# An antibody Fv against GlgB, side chain by side chain

The target sequence came from the bacterial 1,4-alpha-glucan-branching enzyme GlgB: MSEKQQKKRRKKVVLSLHAPQADTVLLAGDFNQWHPEKHVLKKGKNGAWETRLMLSPDTYEYKFVVDGKWQTDPVNPRTCQNCFGTANNLLTVAE

The starting binder was an antibody Fv: VH: QVQLVQSGAEVKKPGSSVKVSCKASGYTFSNSYIHWVRQAPGQGLEWIGVIDPVLGEIAYNQKFKGRATITADKSTSTAYMELSSLRSEDTAVYYCARYPMKPLRMKKNKTVWGQGTLVTVSS VL: QIQLTQSPSSLSASVGDRVTITCSASSSVKNIYWYQQKPGKAPKAWIYKTSNLASGVPSRFSGSGSGTDYTLTISSLQPEDFATYYCQQYSERTSTFGGGTKVEIK

Backbone model:
């Protein structure tokens, strides 16, 4: 199967964080091999930070980096425990 | 093919310090936690601390607070653990262990241990 | 800090026996992780997130439990299972190990 056929099954996902006092917001997760520098969010209206992803159906783990510190997504209650003894958020992309 | 290769055995005098290195290969350093664990002769495993090499966030077992210093160098994919004010009770094999950041898929992205570094503290 | 108490500290059993090792936490934990260690070797990941076998672990091993009480079970003990088994937990930016259970073959 070609890469073009696989990309046609990907779905657009928007992630956002309300952090009006933050200077920087980054995103790390399975989809960027936990490299937050590859997903810089843009600050929009009312202190909301956004990014857009193209993801195939699966469940992904992710976490925000707010001003250089790890932070869970406060509006997403779906989490799992990580091996630091804190939590990662879960994001499910449906078929 | 994740590998952790630790520095060689050391013999130290009481009151000195030791710094053990742990070089990672075969995976992305940034998708891992690096834990340090020791095992005194004939004894069980004792957790020392953990570093997140992405942001450099560190947590220590309170027992080692003030004596242990954990660091990482992303450019060389190497973690370090330094233990100061050594005593004979610190004689142990010191392990680093790589734990994945994503626990949902740990079967294929598994925890890997270094070979261990024997530190002997004697006068 | 959460303490893990393993029981028994050691046991002897025959090939083919069912062996159960317990790990009791001083307060509730989300998951327990198990490691196998043979003499002179580094520990190996054995069971992750309470009940999931690590790659290459035989199906005679199983893990279960919740809250404060967890078990590792070997349904039919084999000679290669002679080892020390440790449980581990992570919580609140810390981790602890149980004291270990040494499994000896009669």
């Amino acid at each position: 199967m070609s890469e073009k056929q696989q990309k046609k099954r990907r779905k657009k996902v928007v992630l956002s964080l309300h952090a009006p006092q933050a200077d920087t917001v980054l995103l790390a997760g399975d989809f960027n091999q936990w490299h937050p520098e590859k997903h810089v969010l843009k600050k929009g209206k009312n202190g909301a930070w956004e990014t857009r992803l193209m993801l195939s159906p699966d469940t992904y783990e992710y976490k925000f980096v707010v001003d250089g510190k790890w932070q869970t997504d406060p509006v997403n209650p779906r989490t799992c425990q990580n091996c630091f003894g804190t939590a990662n958020n879960l994001l499910t992309v449906a078929e | 093919q994740v590998q952790l290769v630790q520095s060689g055995a050391e013999v130290k005098k009481p009151g000195s310090s030791v710094k053990v290195s742990c070089k990672a290969s075969g995976y992305t350093f940034s998708n891992s936690y690096i834990h340090w664990v020791r095992q005194a002769p004939g004894q069980g495993l004792e957790w020392i601390g953990v570093i997140d090499p992405v942001l450099g966030e560190i947590a220590y077992n309170q027992k080692f607070k003030g004596r242990a210093t954990i660091t990482a160098d992303k450019s060389t994919s190497t973690a370090y653990m330094e233990l100061s004010s050594l005593r004979s009770e610190d004689t142990a094999v010191y392990y680093c262990a790589r734990y994945p950041m994503k626990p949902l898929r740990m079967k294929k992205n598994k925890t890997v241990w270094g070979q261990g570094t024997l530190v002997t503290v004697s006068s | 800090q959460i303490q893990l108490t393993q029981s028994p500290s050691s046991l002897s059993a025959s090939v083919g026996d069912r062996v159960t090792i317990t790990c009791s936490a001083s307060s509730s934990v989300k998951n327990i992780y198990w490691y196998q260690q043979k003499p002179g070797k580094a520990p190996k990941a054995w069971i992750y997130k309470t009940s999931n076998l690590a790659s290459g672990v035989p199906s005679r091993f199983s893990g279960s439990g919740s809250g404060t009480d967890y078990t590792l079970t070997i349904s039919s003990l084999q000679p290669e299972d002679f080892a020390t088994y440790y449980c581990q937990q992570y919580s609140e930016r810390t981790s602890t190990f149980g004291g270990g259970t040494k499994v000896e073959i009669k």

Numbering runs sequentially along each chain. Binder residues carry a VH or VL label, and unlabelled residues belong to the target. None of these binders was made or tested; their structures and binding effects are all predictions.

The site included a stretch from Cys80 to Asn88, with Cys83 and Phe84 in a loop, a nonpolar group of Trp34, Pro36, Val65 and Trp70, and the acidic Asp30, Asp58 and Glu61. Each mutant was built on the running best, and its edits were kept only if it ranked higher.

## VH at Cys83 and Glu61

VH p.Tyr33Ala removed a ring that lay against Asn82, Cys83 and Phe84. For this edit, binding was expected to fall. The mutant could not be placed reliably, but alanine probably left too little side chain to cover the loop.

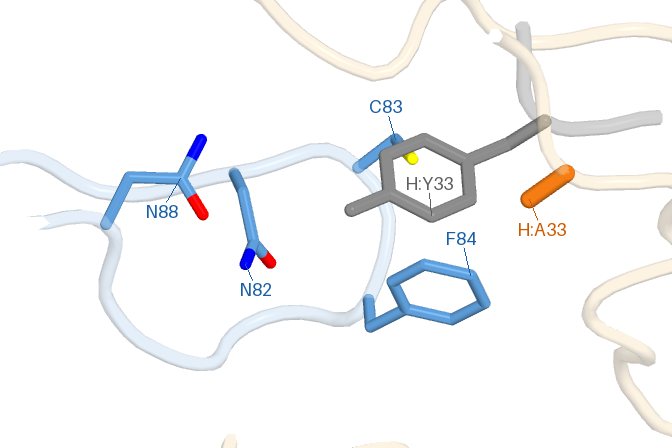
VH p.Tyr33Ala is shown near Asn82, Cys83 and Phe84, with the old side chain gray, the new one orange and target residues blue. These views use one predicted model apiece and draw its polar contacts as dashes; the text follows the consensus of the predictions, so the two can differ.

VH p.Leu104Arg replaced a leucine that rested on Glu61. The running best was predicted to remain the better binder by far. The mutant's position was too uncertain for its contacts to explain this. Arginine beside glutamate looks attractive, but its longer side chain may not have fitted.

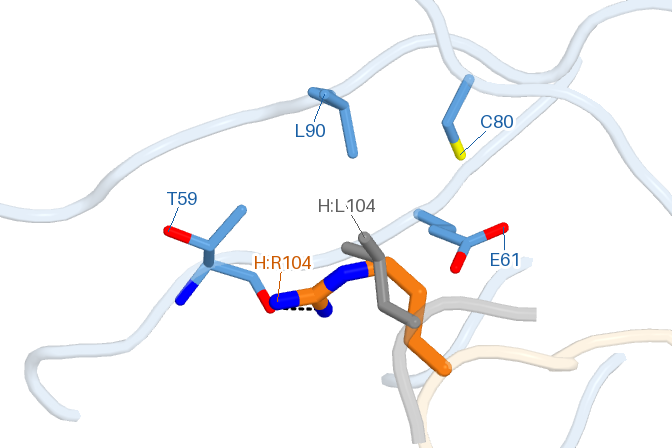
VH p.Leu104Arg is shown with Thr59, Glu61 and Cys80.

## VL along Gln81 to Gly85

VL p.Tyr90Leu changed a residue that touched Cys83 and hydrogen-bonded to Gln81 through its own backbone. In this mutant, the modelled hold on the target was about the same. Leucine kept both contacts, suggesting that neither needed a ring, although VH Lys102 lost touch with Glu61.

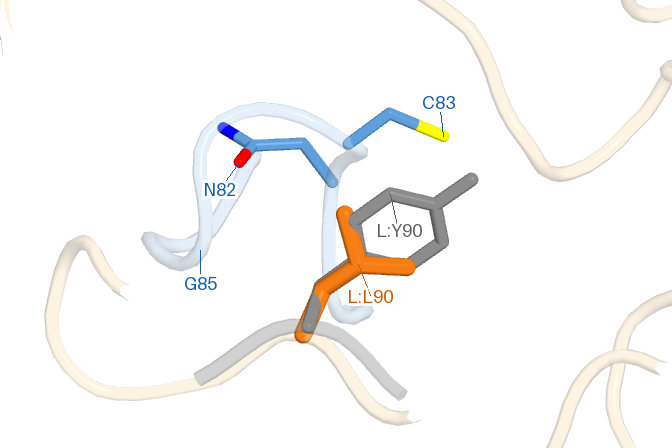
VL p.Tyr90Leu is shown with Asn82, Cys83 and Gly85.

VL p.Lys30Glu reversed the charge of a side chain lying against Gln81. Binding was expected to rise, and this became the running best. Glutamate touched both Cys80 and Gln81 and hydrogen-bonded to the Gln81 backbone. The gain may have owed more to removing a long, positive side chain than to that particular bond.

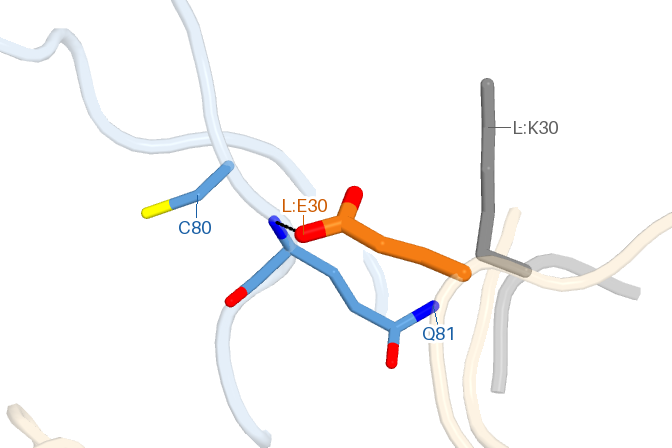
VL p.Lys30Glu is shown with Cys80 and Gln81.

VL p.Tyr90Phe came together with VL p.Glu92Asp. The tyrosine had contacted Gln81 and Cys83, and the glutamate had bonded to Gly85, backbone to backbone. The pair was predicted to outperform the running best, so both were carried forward. Those contacts persisted, while VH Lys102 gained a salt bridge to Glu61 and VL Tyr33 reached Cys83. The trimmed side chains may have let the Fv settle differently, but neither edit could be credited alone.

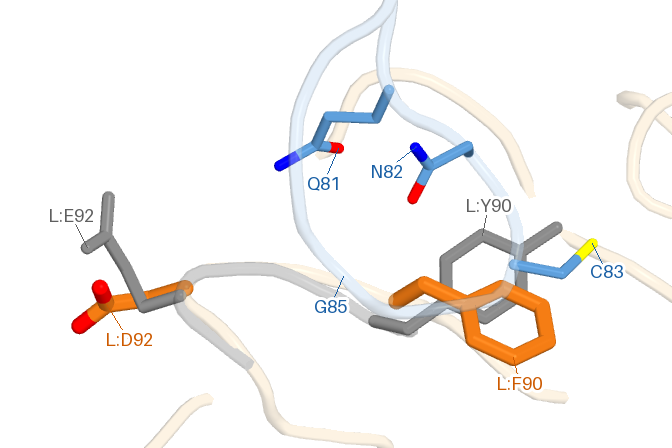
VL p.Tyr90Phe and VL p.Glu92Asp are shown with Gln81, Cys83 and Gly85.

## CDR-H3 between Cys83 and the acidic residues

VH p.Tyr99Asp put a short acid in place of a ring that leaned on Cys83. The predicted hold on the target was far weaker. Aspartate still touched Cys83, but VL Tyr33 no longer did, and VH Lys102 lost its salt bridges to Asp30 and Glu61. So short a charged group may have unsettled the surrounding loop.

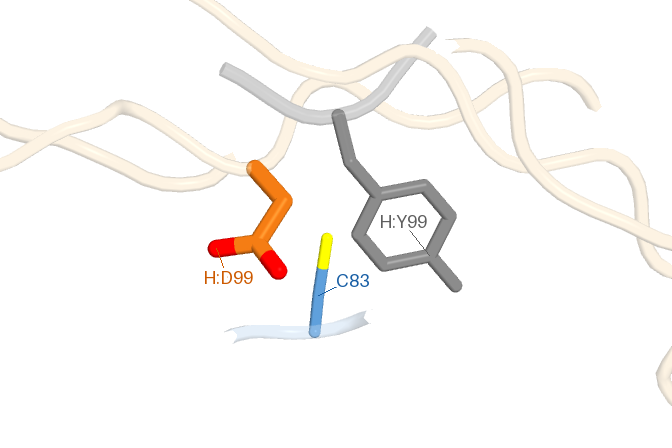
VH p.Tyr99Asp is shown with Cys83.

VH p.Tyr99Glu replaced the same ring, while VH p.Lys102Gln removed a lysine that touched Trp34 and paired with Asp30 and Glu61. Binding was expected to hold roughly steady, and neither edit was kept. Glutamate stayed on Cys83, glutamine touched Asp30 and Trp34, and VH Arg105 gained salt bridges to Asp30 and Asp58. Glutamate's extra length may have suited the spot better than aspartate, or the second edit may have offset a loss.

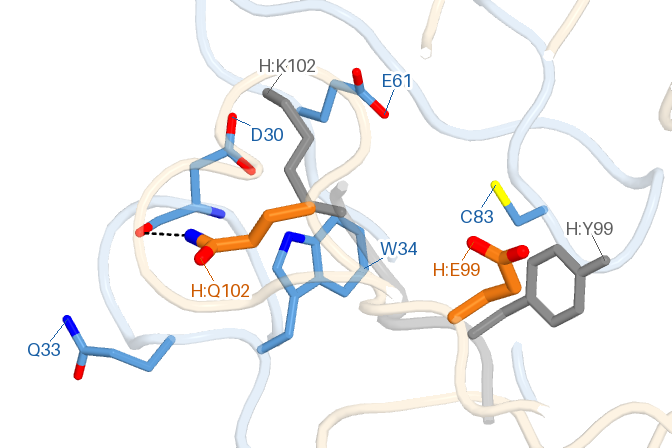
VH p.Tyr99Glu and VH p.Lys102Gln are shown with Asp30, Trp34, Glu61 and Cys83.

VH p.Lys102Ser shortened that lysine alone, giving up its salt bridges to Asp30 and Glu61. The mutant was predicted to outperform the running best and took its place. Serine hydrogen-bonded to both acids and stayed against Trp34. Nearby, the VH Met101 backbone bonded to Asn88, VH Pro103 met Asn82 and VH Leu104 met Thr59. A small polar residue probably let the loop sit closer, outweighing the loss of the VL Tyr33 contact with Cys83 and a salt bridge from VL Lys49 to Glu61.

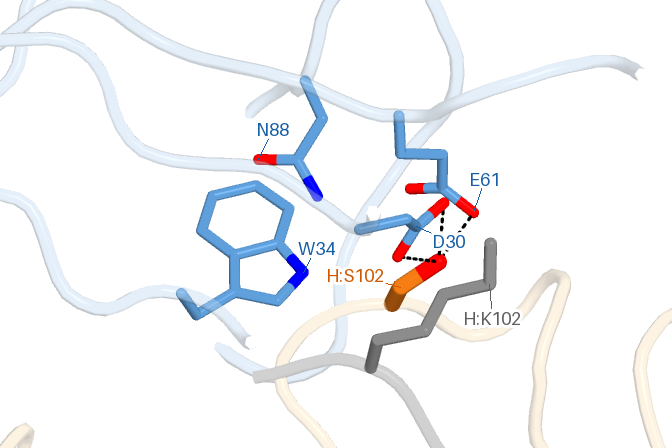
VH p.Lys102Ser is shown with Asp30, Trp34, Glu61 and Asn88.

VH p.Ser102His replaced the serine bonded to those acids, and VL p.Glu30Thr replaced the glutamate on Cys80 and Gln81. The modelled hold was weaker. Histidine retained only Trp34 and threonine only Gln81, while VH Pro103 left Asn82 and VH Leu104 left Thr59. The bulky ring may have displaced the loop, though the two edits' effects could not be separated.

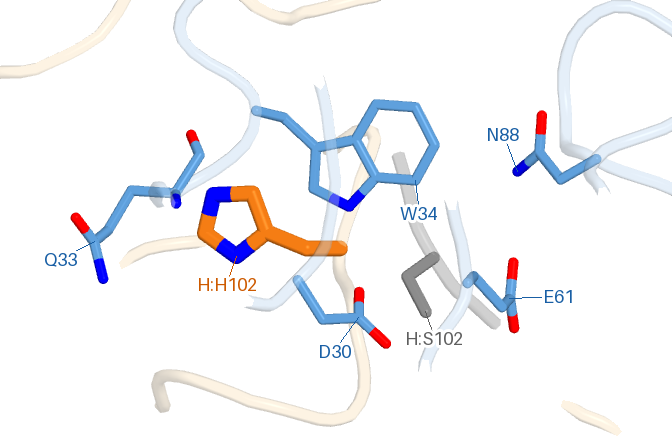
VH p.Ser102His is shown with Asp30, Trp34 and Glu61.

## Around Phe84 and the tryptophans

VL p.Arg93Glu reversed the charge of a residue that touched Phe84 and Thr86 and shared a backbone hydrogen bond with Gly85. Binding was expected to stay much the same. Glutamate preserved all of these, which suggested that charge mattered little here.

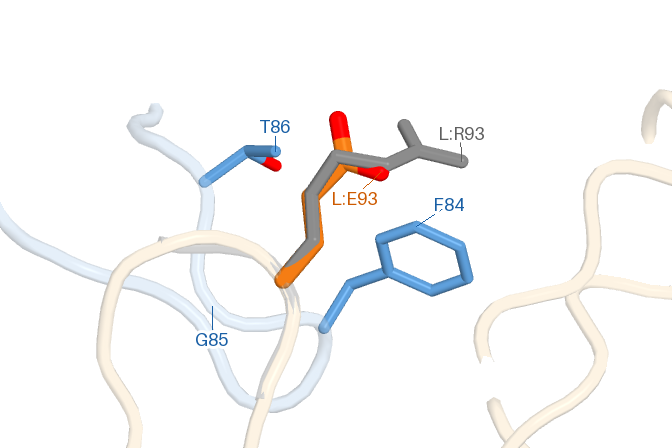
VL p.Arg93Glu is shown with Phe84, Gly85 and Thr86.

VH p.Met101Tyr was paired with VL p.Phe90Thr. The methionine had lain against Trp34 and Trp70 with its backbone bonded to Asn88, and the phenylalanine had contacted Gln81 and Cys83. The mutant was predicted to roughly match the running best. Tyrosine kept the methionine's contacts, while threonine lost the Gln81 bond but touched Cys83 and Phe84. VH Lys74 also gained a salt bridge to Glu37, so gains and losses may have cancelled.

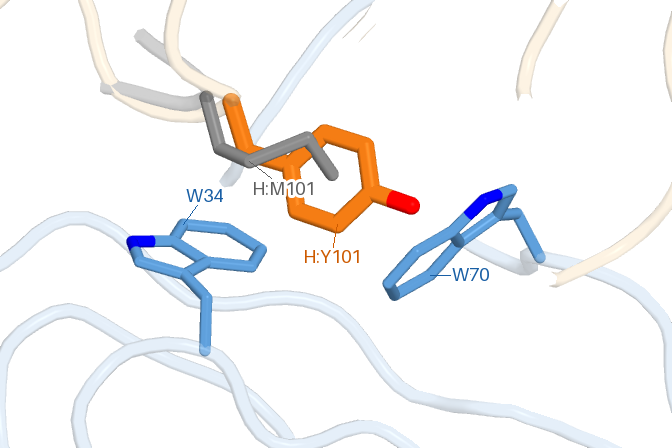
VH p.Met101Tyr is shown with Trp34 and Trp70.

VH p.Leu55Tyr enlarged a residue resting on Val65, Lys69 and Trp70, and VL p.Asp92Glu lengthened the one bonded to Gly85. The computed hold was essentially unchanged. Tyrosine gave up Lys69, reached Pro36 and Gly68, and hydrogen-bonded to the Pro36 backbone, while the Gly85 bond survived. Either the broader contact added little or the VL edit offset it.

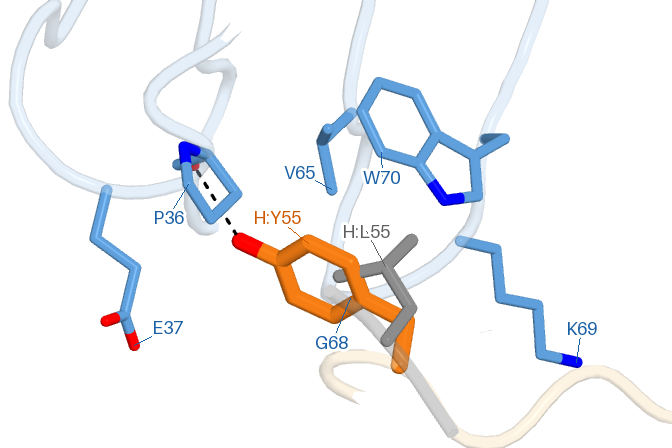
VH p.Leu55Tyr is shown with Pro36, Val65, Gly68, Lys69 and Trp70.

VH p.Ile51Val trimmed a residue that only grazed Phe84, alongside VL p.Arg93Glu at the contact with Phe84, Gly85 and Thr86. Little change in binding was expected. Valine made no lasting contact and glutamate again kept the arginine's partners, so the isoleucine had probably contributed little.

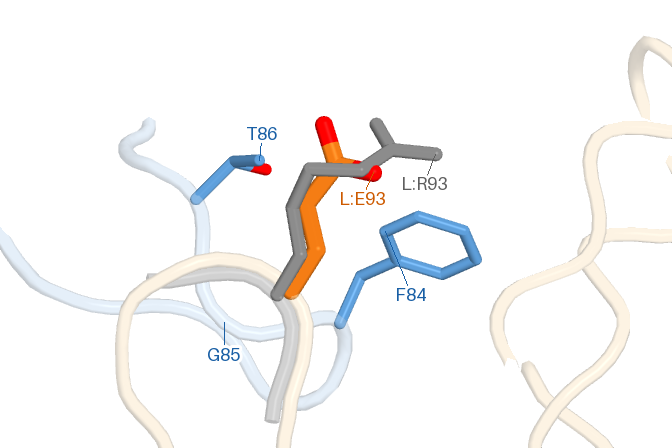
VL p.Arg93Glu is shown in this double mutant with Phe84, Gly85 and Thr86.

## Contacts at Asn82, Gln81 and Phe84

VH p.Pro103Thr replaced a proline that sat against Asn82. The mutant was predicted to bind about as well as the running best. Threonine instead hydrogen-bonded to Glu61 through both backbone and side chain, and VH Leu104 reached Tyr60. This looked like an even trade, perhaps because polar groups must shed water to form such bonds.

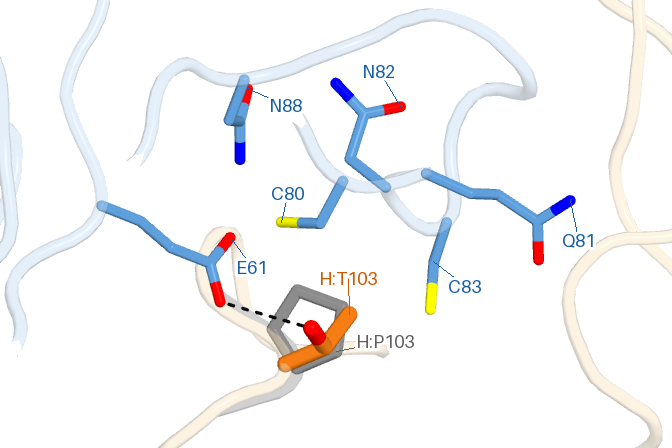
VH p.Pro103Thr is shown with Glu61, Asn82 and Cys83.

VL p.Glu30Ser shortened the glutamate that touched Cys80 and bonded to the Gln81 backbone. The modelled hold barely moved. Serine merely rested against Gln81, which supported the idea that losing the original lysine had mattered more than gaining a hydrogen bond.

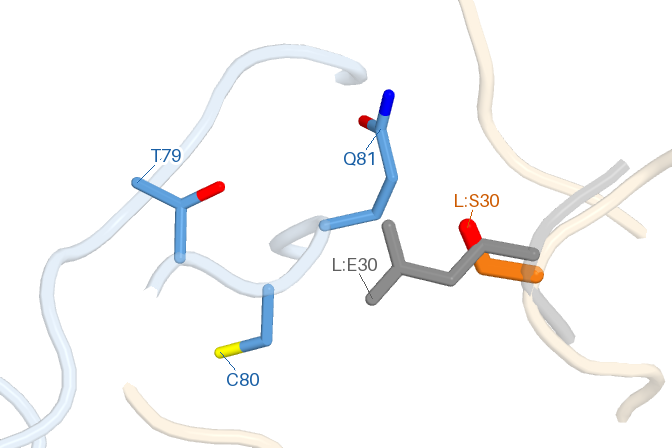
VL p.Glu30Ser is shown with Thr79, Cys80 and Gln81.

VH p.Ala59Val added bulk to a residue touching Phe84. Binding was expected to remain about level. Valine kept that contact while VL Arg93 lost its own, so one neighbour of the ring may have gained at another's expense.

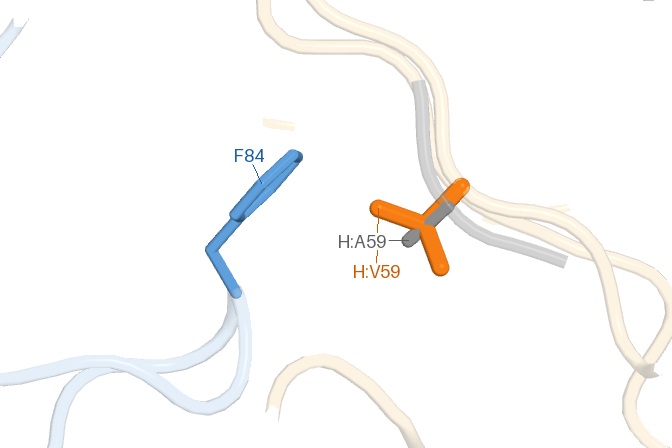
VH p.Ala59Val is shown with Phe84.

## The whole interface

The best design in the series carried VH p.Lys102Ser, VL p.Lys30Glu, VL p.Tyr90Phe and VL p.Glu92Asp. It was predicted to bind far better than the start, and its interface was modelled with confidence.

Its sequence was: VH: QVQLVQSGAEVKKPGSSVKVSCKASGYTFSNSYIHWVRQAPGQGLEWIGVIDPVLGEIAYNQKFKGRATITADKSTSTAYMELSSLRSEDTAVYYCARYPMSPLRMKKNKTVWGQGTLVTVSS VL: QIQLTQSPSSLSASVGDRVTITCSASSSVENIYWYQQKPGKAPKAWIYKTSNLASGVPSRFSGSGSGTDYTLTISSLQPEDFATYYCQQFSDRTSTFGGGTKVEIK

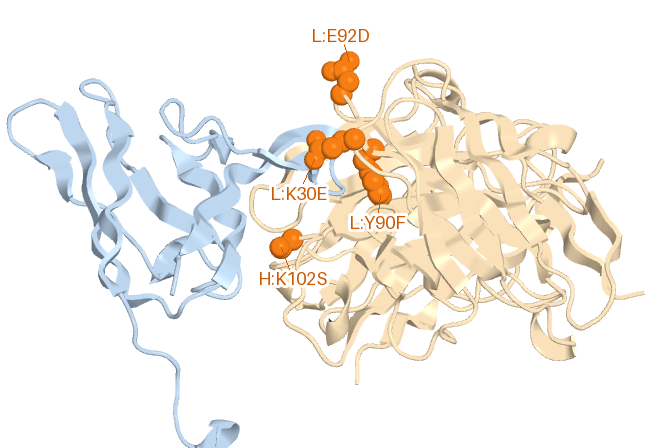
The final complex is shown with the target pale blue, the binder pale orange and side chains that differ from the start as orange spheres.

The predictions favored aromatic cover for the target's Cys83 and Phe84 loop, supplied by VH Tyr33 and VH Tyr99. Alanine at the first was costly and aspartate at the second very costly, although glutamate at VH 99 was tolerated alongside another edit. On the tryptophans, they favored sizeable, largely nonpolar side chains at VH 55 and VH 101, with tyrosine acceptable at either in paired edits.

VL held Gln81 and Gly85 largely through backbone bonds and accepted varied side chains. VL Phe90 and VL Asp92 were favored as a pair, and VL 30 was suited by glutamate or serine rather than lysine.

Facing Asp30 and Glu61, the predictions favored a small hydrogen-bonding residue at VH 102 and leucine at VH 104, with VH Arg105 supplying the salt bridges. They argued against adding positive charge simply because an acid lay nearby: lysine at VH 102 and arginine at VH 104 both ranked below smaller, neutral side chains.